A tryptophan, with its broad aromatic ring, stands out among the charged side chains of this binding site. It belongs to the target, a Cro/Cl family transcriptional regulator from Gammaproteobacteria, and the binder is a nanobody.

Target sequence: MNDIQRAIHIIGTNRLAKACRVKHPSVNKWGKAGRLPRTEWTGETRYAEVIEQLSEGRVTVKELLRLPHRPPR

Starting nanobody: QVQLQESGGGLVQAGGSLRLSCVASGRISEDSIMVWFRQAPGKERKFVAAILEDNTLYAESVKGRFTISRDNAKNTVHLQMNSLKPEDTAVYYCHSRDFKIFEKYWGKGTQVTVSS

The predicted pose of the binder on its target:
């Protein structure tokens, strides 16, 4: 279970989507991808902060923005 | 309050390299995302690269050519730019956002010009 899926499990898809002002497919897409959109890094969106707050610190911004390890090329 | 100052820009021929630096006046906390943006004349400001701790993210147009890194002891973030192309010509901006205290800062930019 990735950190996004863990957050969805703790918070619930409905509540998470409402708090981030997005629709359910966006939340499901994040869970499937295991990462938030690039806009979280640029500061255009701040979903990670909302998710940390809703989870009462059980899933952190640092965990949510951590990218999966890539094999060397 | 943090002030960001970019340096290392200049004129370089295609295929060349430049190393940009961004020095912060205050301590860059490990809770800060450091980002490089660039803006070509008449175009929107675009994401280049970001770093949070050991995690990095790159725009597709620069992957494999640019490397972002940071030196917390010197409050500095670097952008090593290799294999430069004329389309890399832009003003490069350093950006800092702290996700714990909800603060963000911008540098004033450094010009990079790549001649063909």
């Amino acid at each position: 279970m990735n950190d996004i899926q863990r957050a969805i499990h703790i918070i619930g898809t409905n509540r998470l989507a409402k708090a981030c002002r997005v629709k359910h497919p966006s939340v499901n897409k994040w869970g499937k991808a295991g990462r938030l959109p690039r806009t979280e890094w640029t500061g255009e969106t701040r979903y990670a902060e909302v998710i940390e707050q809703l989870s009462e610190g059980r899933v952190t911004v640092k965990e949510l923005l951590r990218l999966p390890h890539r094999p060397p090329r | 309050q943090v002030q960001l100052q970019e340096s290392g820009g200049g004129l370089v021929q295609a295929g060349g390299s430049l190393r940009l630096s961004c020095v912060a006046s205050g301590r860059i906390s490990e809770d800060s995302i450091m980002v490089w943006f660039r803006q070509a004349p008449g175009k929107e400001r675009k994401f280049v690269a970001a770093i949070l701790e050991d995690n990095t993210l790159y725009a597709e147009s620069v992957k494999g050519r640019f490397t972002i890194s940071r030196d917390n002891a010197k409050n500095t973030v670097h952008l090593q730019m290799n294999s430069l192309k004329p389309e890399d010509t832009a003003v490069y901006y350093c950006h800092s956002r702290d996700f714990k205290i909800f603060e963000k800062y911008w540098g004033k930019g450094t010009q990079v010009t790549v001649s063909s």

All structures and binding outcomes here come from computation, and none is measured at the bench. Numbering runs sequentially along each chain, without an antibody numbering scheme.

The tryptophan is Trp41, in a helix. Around it the target presents helical residues, including Arg38, Glu49, Val61, Lys62 and Leu65, and the loop residues Arg46, Arg66 and Leu67. Every substitution is in the binder. Each mutant is compared with the reference, the best design so far, which is initially the starting nanobody.

## Mutant 1: positions 33 and 104

I33L in CDR1 with K104E in CDR3 ranks worse than the reference. Originally, binder Ile33 rests against target Trp41, and binder Lys104 sits near the like charge of target Arg46. Glutamate could relieve that repulsion, but the mutant has no reliable pose in which to check.

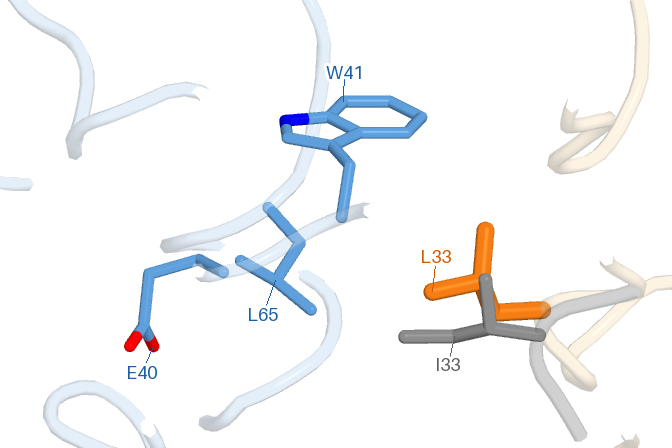
I33L near Glu40, Trp41 and Leu65, with the old side chain gray, the new one orange and target residues blue. The close-ups each come from a single predicted structure, whose polar contacts are dashed; only those that persist from model to model count as bonds in the text.

## Mutant 2: positions 33 and 99

Pairing I33L with F99L in CDR3 gives a predicted loss. In the reference, binder Phe99 lies against target Glu49, Val61 and Lys62. Leucine stays hydrophobic but gives up the ring. The binding mode is uncertain, so contacts cannot explain the result.

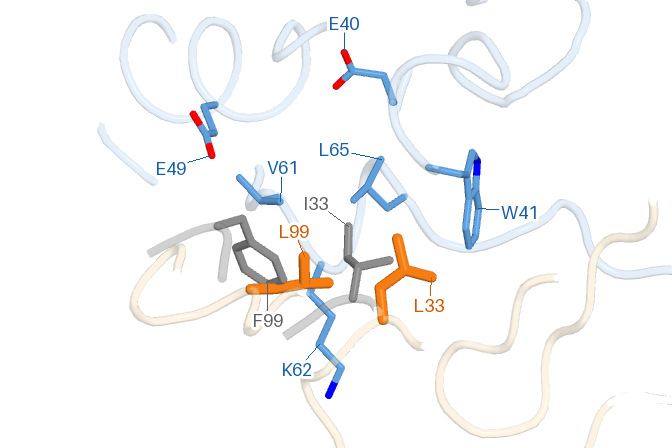
F99L and I33L with target Trp41, Glu49, Val61 and Lys62.

## Mutant 3: positions 50, 53 and 57

The CDR2 substitutions A50I, E53F and L57E score below the reference. They enlarge an alanine touching target Trp41, remove a salt bridge to Lys62, and put a charge where leucine meets Arg38, Trp41 and Leu67. Any could be costly, and no dependable pose emerges.

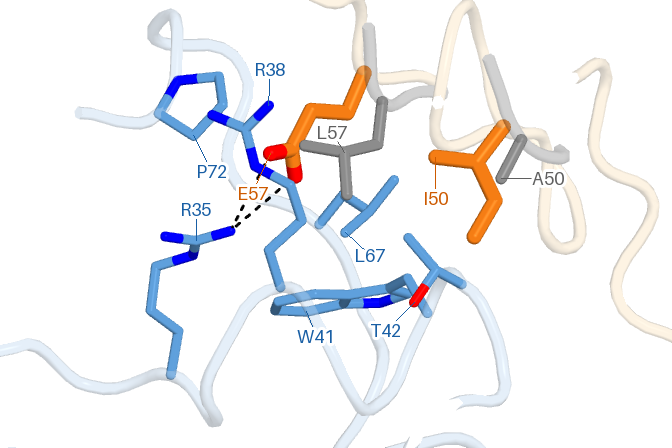
L57E and A50I with target Arg38, Trp41 and Leu67.

## Mutant 4: positions 33, 50 and 95

I33N, A50I and the CDR3 substitution H95I rank worse together. Binder Ile33 and Ala50 both contact target Trp41, while His95 only grazes Thr42. Added polarity or bulk beside the ring may be unwelcome, though the model cannot place this mutant with confidence.

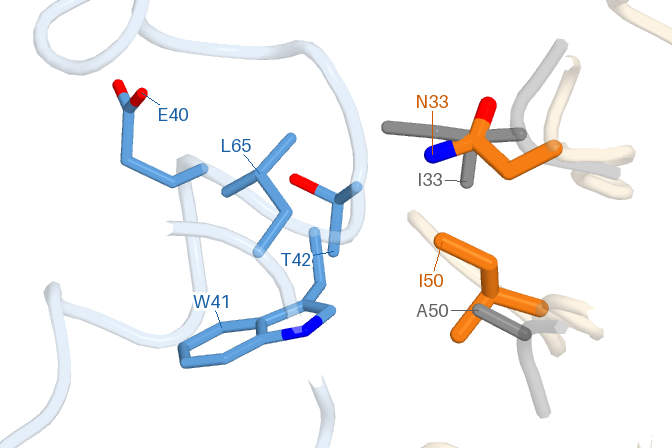
I33N and A50I with target Trp41 and Thr42.

## Mutant 5: positions 55, 102 and 104

N55Q in CDR2, with F102L and K104E in CDR3, scores above the reference. Binder Gln55 keeps asparagine's contact with target Arg66 and, being longer, also packs on Leu67 and hydrogen bonds to its backbone. Glu104 turns the repulsion with target Arg46 into a salt bridge. Leu102 gives up phenylalanine's contact with Arg46 and just brushes Glu49.

Elsewhere, the backbone of binder Tyr58 gains a hydrogen bond to target Arg38, while binder Phe47 leaves Arg38 and binder Leu57 leaves Leu67. The new polar pairings plausibly help, though no substitution is isolated. All three carry forward.

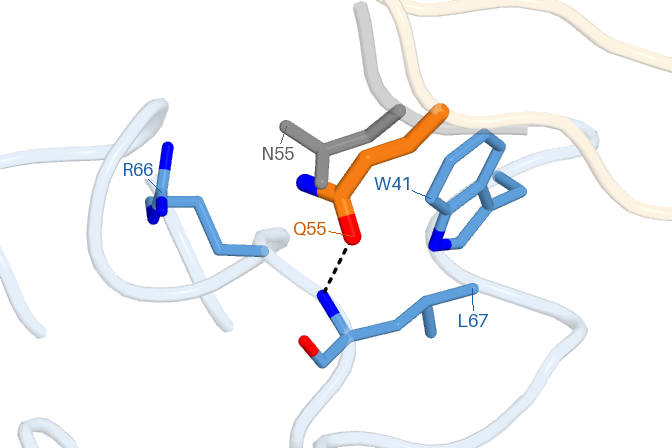
N55Q with target Trp41, Arg66 and Leu67.

## Mutant 6: positions 30 and 32

E30D and S32Y, both in CDR1, bring a large predicted gain. Binder Glu30 only skims target Lys62, and neither Asp30 nor either residue at position 32 holds a steady contact. Direct contacts therefore do not explain the gain, although an effect on loop shape is conceivable. This mutant becomes the reference.

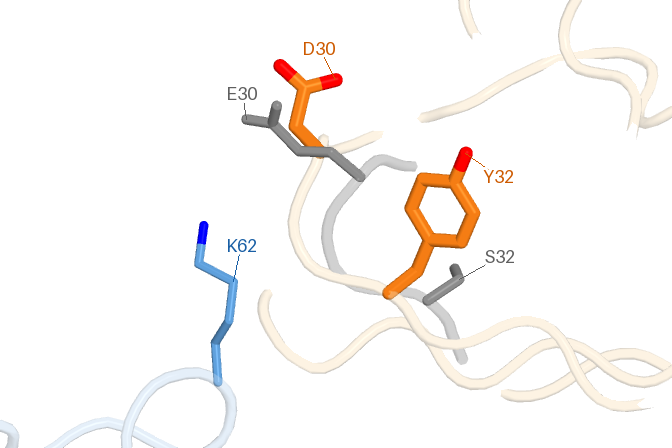
E30D and S32Y with target Lys62.

## Mutant 7: positions 51 and 57

I51V with L57E in CDR2 ranks worse. Binder position 51 remains marginal to target Trp41. Glu57 stays on Trp41 but trades leucine's packing on Arg38 for a salt bridge to Arg35, and binder Asp54 gains one to Arg66. The added charge pairs may not repay the cost of holding a carboxylate against an aromatic ring.

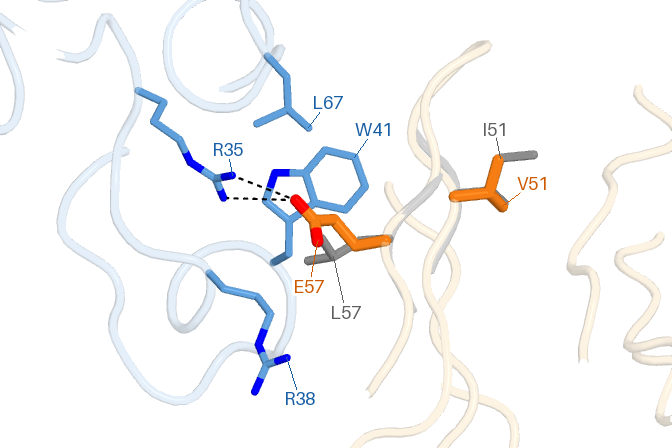
L57E and I51V with target Arg35, Arg38 and Trp41.

## Mutant 8: positions 33 and 99

I33L and F99L, now made on the updated reference, score above it. Binder Leu33 contacts target Trp41 as isoleucine does. Phe99 here lies on target Val61 and Leu65, and Leu99 keeps both while adding Lys62, perhaps because a flexible side chain fits this patch more easily.

The backbone of binder Asp30 gains a hydrogen bond to target Lys62. Binder Arg97 loses one to the Trp41 backbone, but gains packing on Arg46 and a salt bridge to Glu49. Both substitutions are kept. The same pair ranks worse in mutant 2, so its value depends on the surrounding sequence.

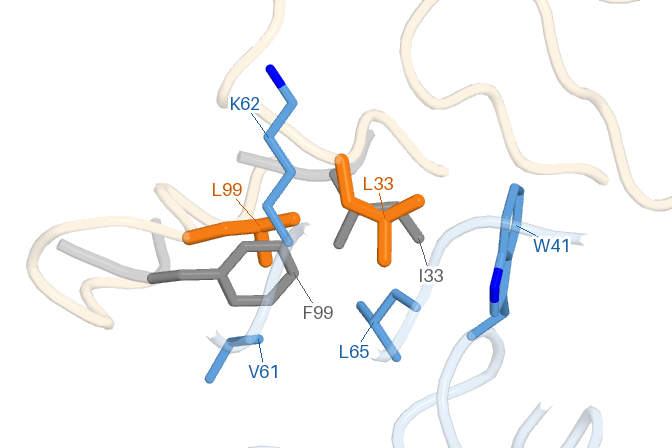
F99L and I33L with target Trp41, Val61, Lys62 and Leu65.

## Mutant 9: positions 52 and 104

L52I in CDR2 with E104Y scores far below the reference. Binder Leu52 spans target Trp41 and Leu65, and isoleucine branches closer to the backbone. Tyrosine cannot reproduce the salt bridge from Glu104 to target Arg46. Either change could matter, but the pose is too uncertain to tell.

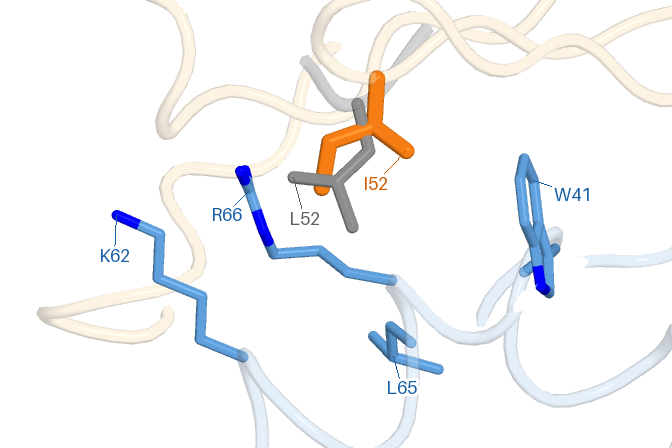
L52I with target Trp41 and Leu65.

## Mutant 10: positions 59 and 99

A59D in CDR2 and L99S produce a large predicted loss. Binder Ala59 has only a glancing contact with target Arg38, whereas Leu99 covers Val61, Lys62 and Leu65. Small, polar serine would probably leave that patch exposed, though no trustworthy pose confirms this.

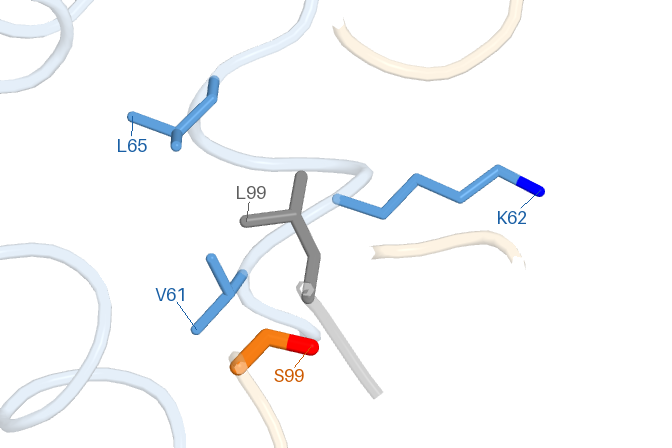
L99S with target Val61, Lys62 and Leu65.

## Mutant 11: positions 31, 51 and 97

D31E in CDR1, I51V and R97K in CDR3 rank worse. Binder Glu31 preserves the salt bridge to target Lys62 and adds packing, while Val51 stays peripheral. Lys97 still pairs with target Glu49 near the like-charged Arg46, but lacks arginine's packing on Arg46 and its hydrogen bond to the Glu40 backbone. Arginine's flat guanidinium group may thus supply more than charge.

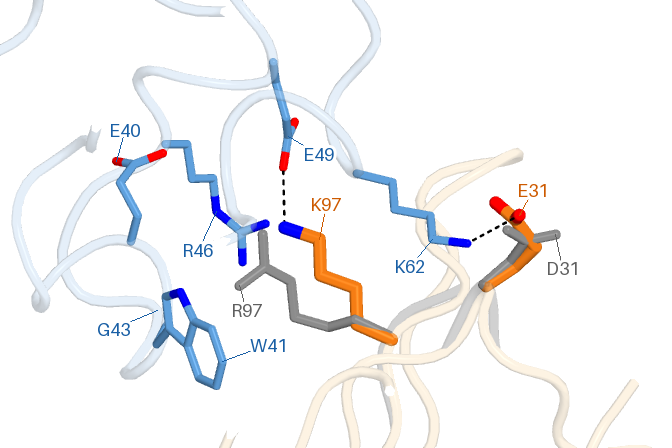
R97K and D31E with target Glu40, Arg46, Glu49 and Lys62.

## Mutant 12: positions 52 and 55

With L52M and Q55M, the mutant ranks far worse. Binder Met52 retains target Trp41 and Leu65 and adds Arg66. Met55 stays on Leu67 but shifts from Trp41 to Arg66, losing glutamine's hydrogen bond to the Leu67 backbone. Methionine has no side-chain donor, and extra packing seems a poor replacement.

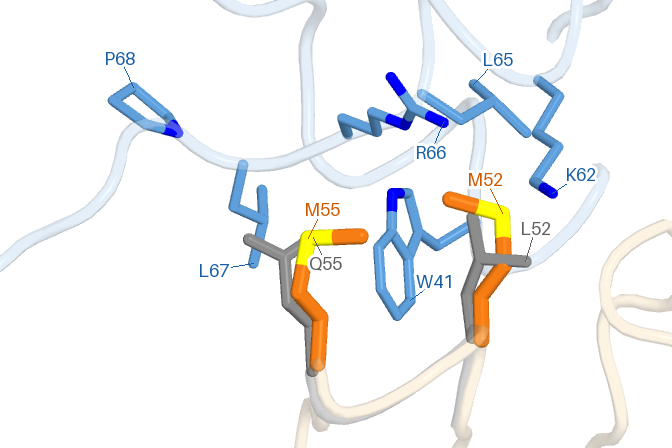
L52M and Q55M with target Trp41, Leu65, Arg66 and Leu67.

## Mutant 13: positions 53, 56 and 102

E53R and T56Q in CDR2, plus L102D, give a large predicted loss. In the reference, binder Glu53 bridges target Lys62 and Arg66, Thr56 grazes Trp41 and Leu67, and Leu102 now rests on Glu49 and Val61. Both new charges would face like charges, so repulsion is a reasonable guess, but the binder's placement is unresolved.

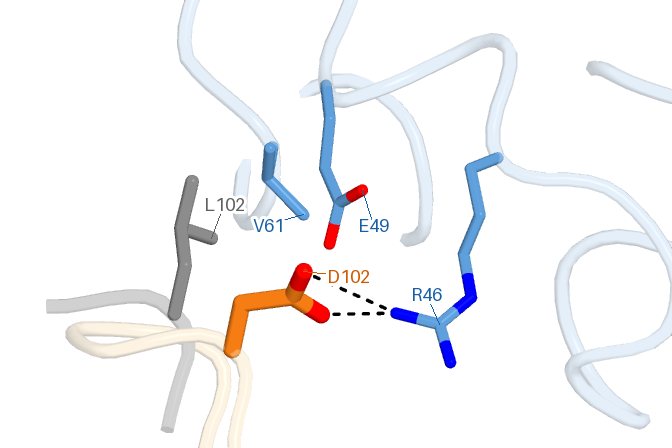
L102D with target Arg46, Glu49 and Val61.

## Mutant 14: positions 53 and 55

E53D with Q55E scores far below the reference. Binder Asp53 keeps both salt bridges, with its packing moving from target Lys62 to Arg66. Glu55 retains glutamine's contacts, including a hydrogen bond to the Leu67 backbone. However, binder Leu52 loses target Leu65, and Tyr58 loses its hydrogen bond to Arg38. Conservative substitutions may be unsettling the rest of CDR2.

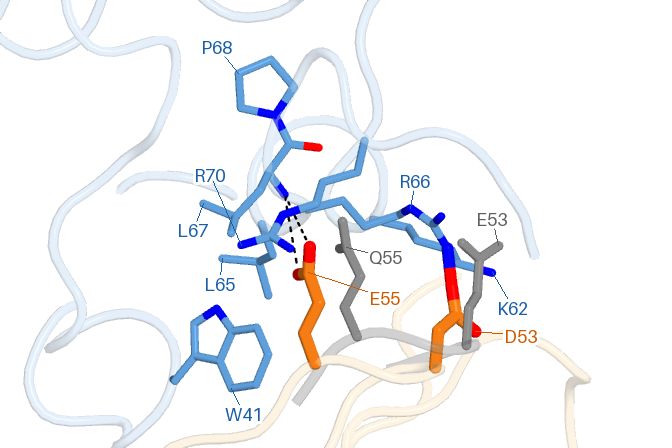
Q55E and E53D with target Trp41, Lys62, Arg66 and Leu67.

## Mutant 15: positions 29, 55 and 104

S29T in CDR1, Q55R and E104D rank far worse. Binder position 29 has no lasting contact before or after, Asp104 still pairs with target Arg46, and framework Phe37 gains contact with target Thr42. Arg55 abandons Trp41 and Leu67 to lie against the like-charged Arg66, making it the likeliest cause.

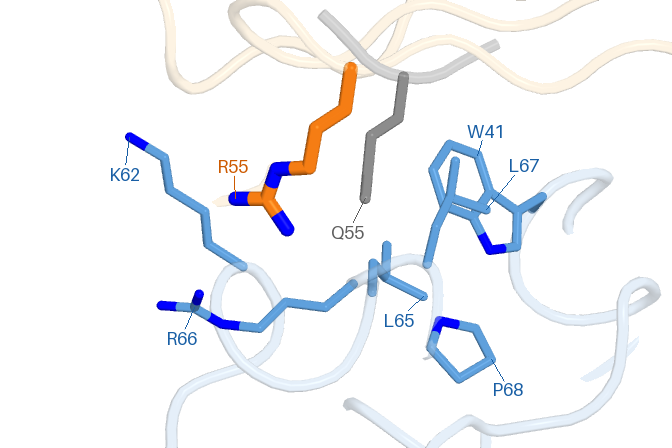
Q55R with target Trp41, Arg66 and Leu67.

## Mutant 16: positions 53 and 57

A large predicted loss follows E53D with L57F. Binder Asp53 keeps the salt bridge to target Lys62, but not the packing there or the bridge to Arg66. Phe57 contacts Arg38 and Trp41 as leucine does, while binder Leu52 slips from Leu65 to Lys62. Both E53D mutants lose that Leu65 contact, which suggests that glutamate's length matters.

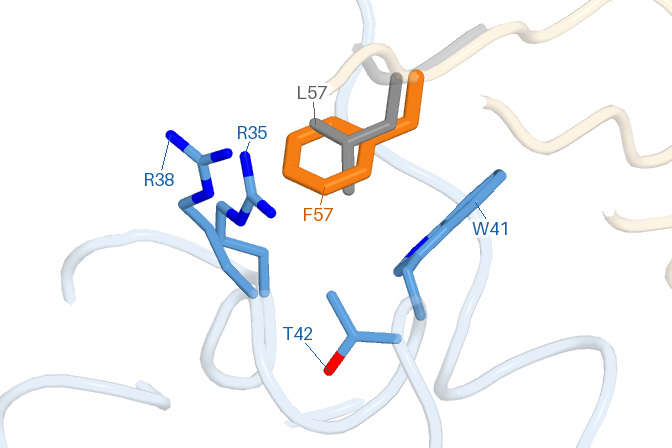
L57F with target Arg38 and Trp41.

## Mutant 17: positions 33 and 54

L33M with D54T in CDR2 ranks about level with the reference, which stays. Binder Met33 takes over leucine's contact with target Trp41, and neither residue at position 54 engages the target steadily. Binder Arg97 loses its salt bridge to Glu49 without evident net cost. Position 33 appears to accept different nonpolar shapes.

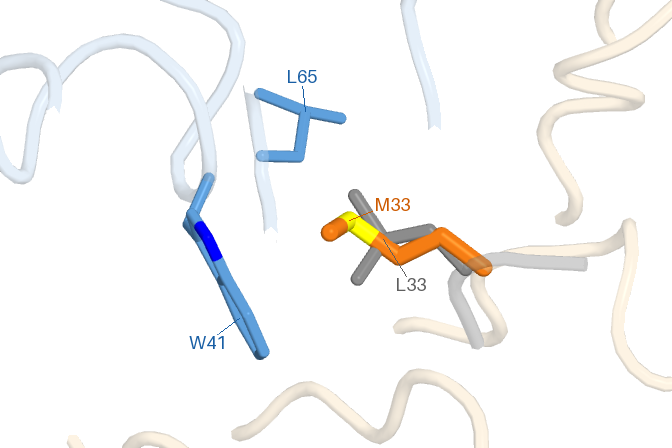
L33M with target Trp41 and Leu65.

## Mutant 18: positions 29 and 57

S29T and L57I make no clear predicted difference and are not kept. Binder Thr29, like serine, has no steady partner. Ile57 holds target Trp41 but releases Arg38, and binder Leu52 loses Leu65. An aliphatic side chain on Trp41 seems sufficient at position 57, and losing the Leu65 contact probably cannot by itself explain mutants 14 and 16.

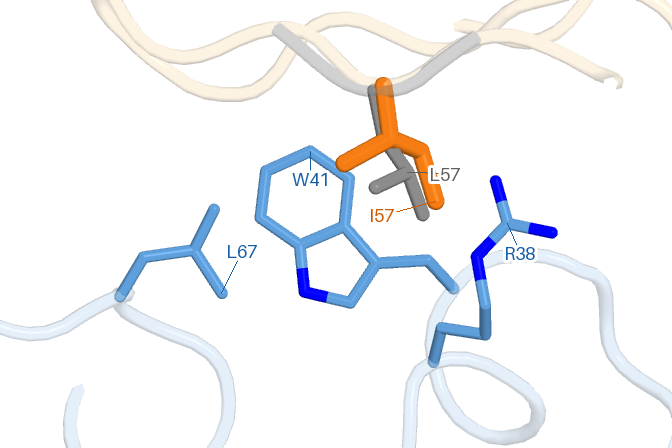
L57I with target Arg38 and Trp41.

## Mutant 19: positions 55 and 56

Q55N with T56M scores far below the reference. Binder Met56 is as peripheral as threonine. Asn55 still touches target Trp41 and Leu67, but the hydrogen bond to the Leu67 backbone is gone. As in the starting design, asparagine seems too short to make it.

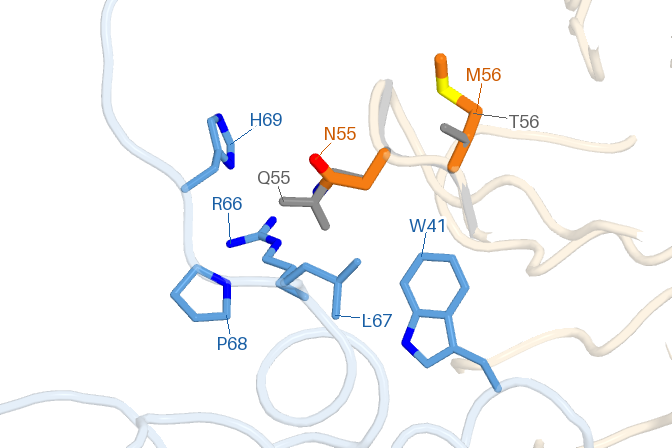
Q55N and T56M with target Trp41, Arg66 and Leu67.

## The resulting design

Mutant 8 is the best overall, carrying E30D, S32Y, I33L, N55Q, F99L, F102L and K104E. It ranks far better than the start, and its interface is predicted with confidence.

Final sequence: QVQLQESGGGLVQAGGSLRLSCVASGRISDDYLMVWFRQAPGKERKFVAAILEDQTLYAESVKGRFTISRDNAKNTVHLQMNSLKPEDTAVYYCHSRDLKILEEYWGKGTQVTVSS

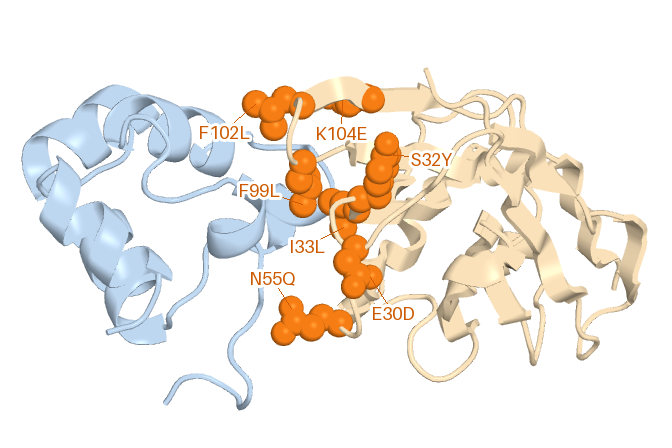
The final complex, with the target pale blue, the binder pale orange and side chains differing from the start as orange spheres.

## What the target wants

The predictions favor a compact nonpolar surround for target Trp41, supplied by binder Leu33, Ala50, Leu52 and Leu57. Methionine at 33 and isoleucine at 57 appear tolerated. Leu99 covers target Val61, Lys62 and Leu65, with Leu102 alongside on Glu49 and Val61.

Around this core, they favor acidic binder residues facing the target's positive charges: Asp31 toward Lys62, Glu53 toward Lys62 and Arg66, and Glu104 toward Arg46. Binder Gln55 and Arg97 add hydrogen bonds to the target backbone at Leu67 and Glu40, and Arg97 also pairs with Glu49. The Asp30 and Tyr32 pair is favored for reasons the contacts leave unclear.

Because every mutant combines substitutions, these preferences are inferences. The predictions argue against replacing Leu52, Glu53, Gln55 or Arg97, even conservatively. They also disfavor extra bulk at 50, glutamate or phenylalanine at 57, polar residues at 33 or 99, aspartate at 102, and positive charge facing target Lys62 or Arg66.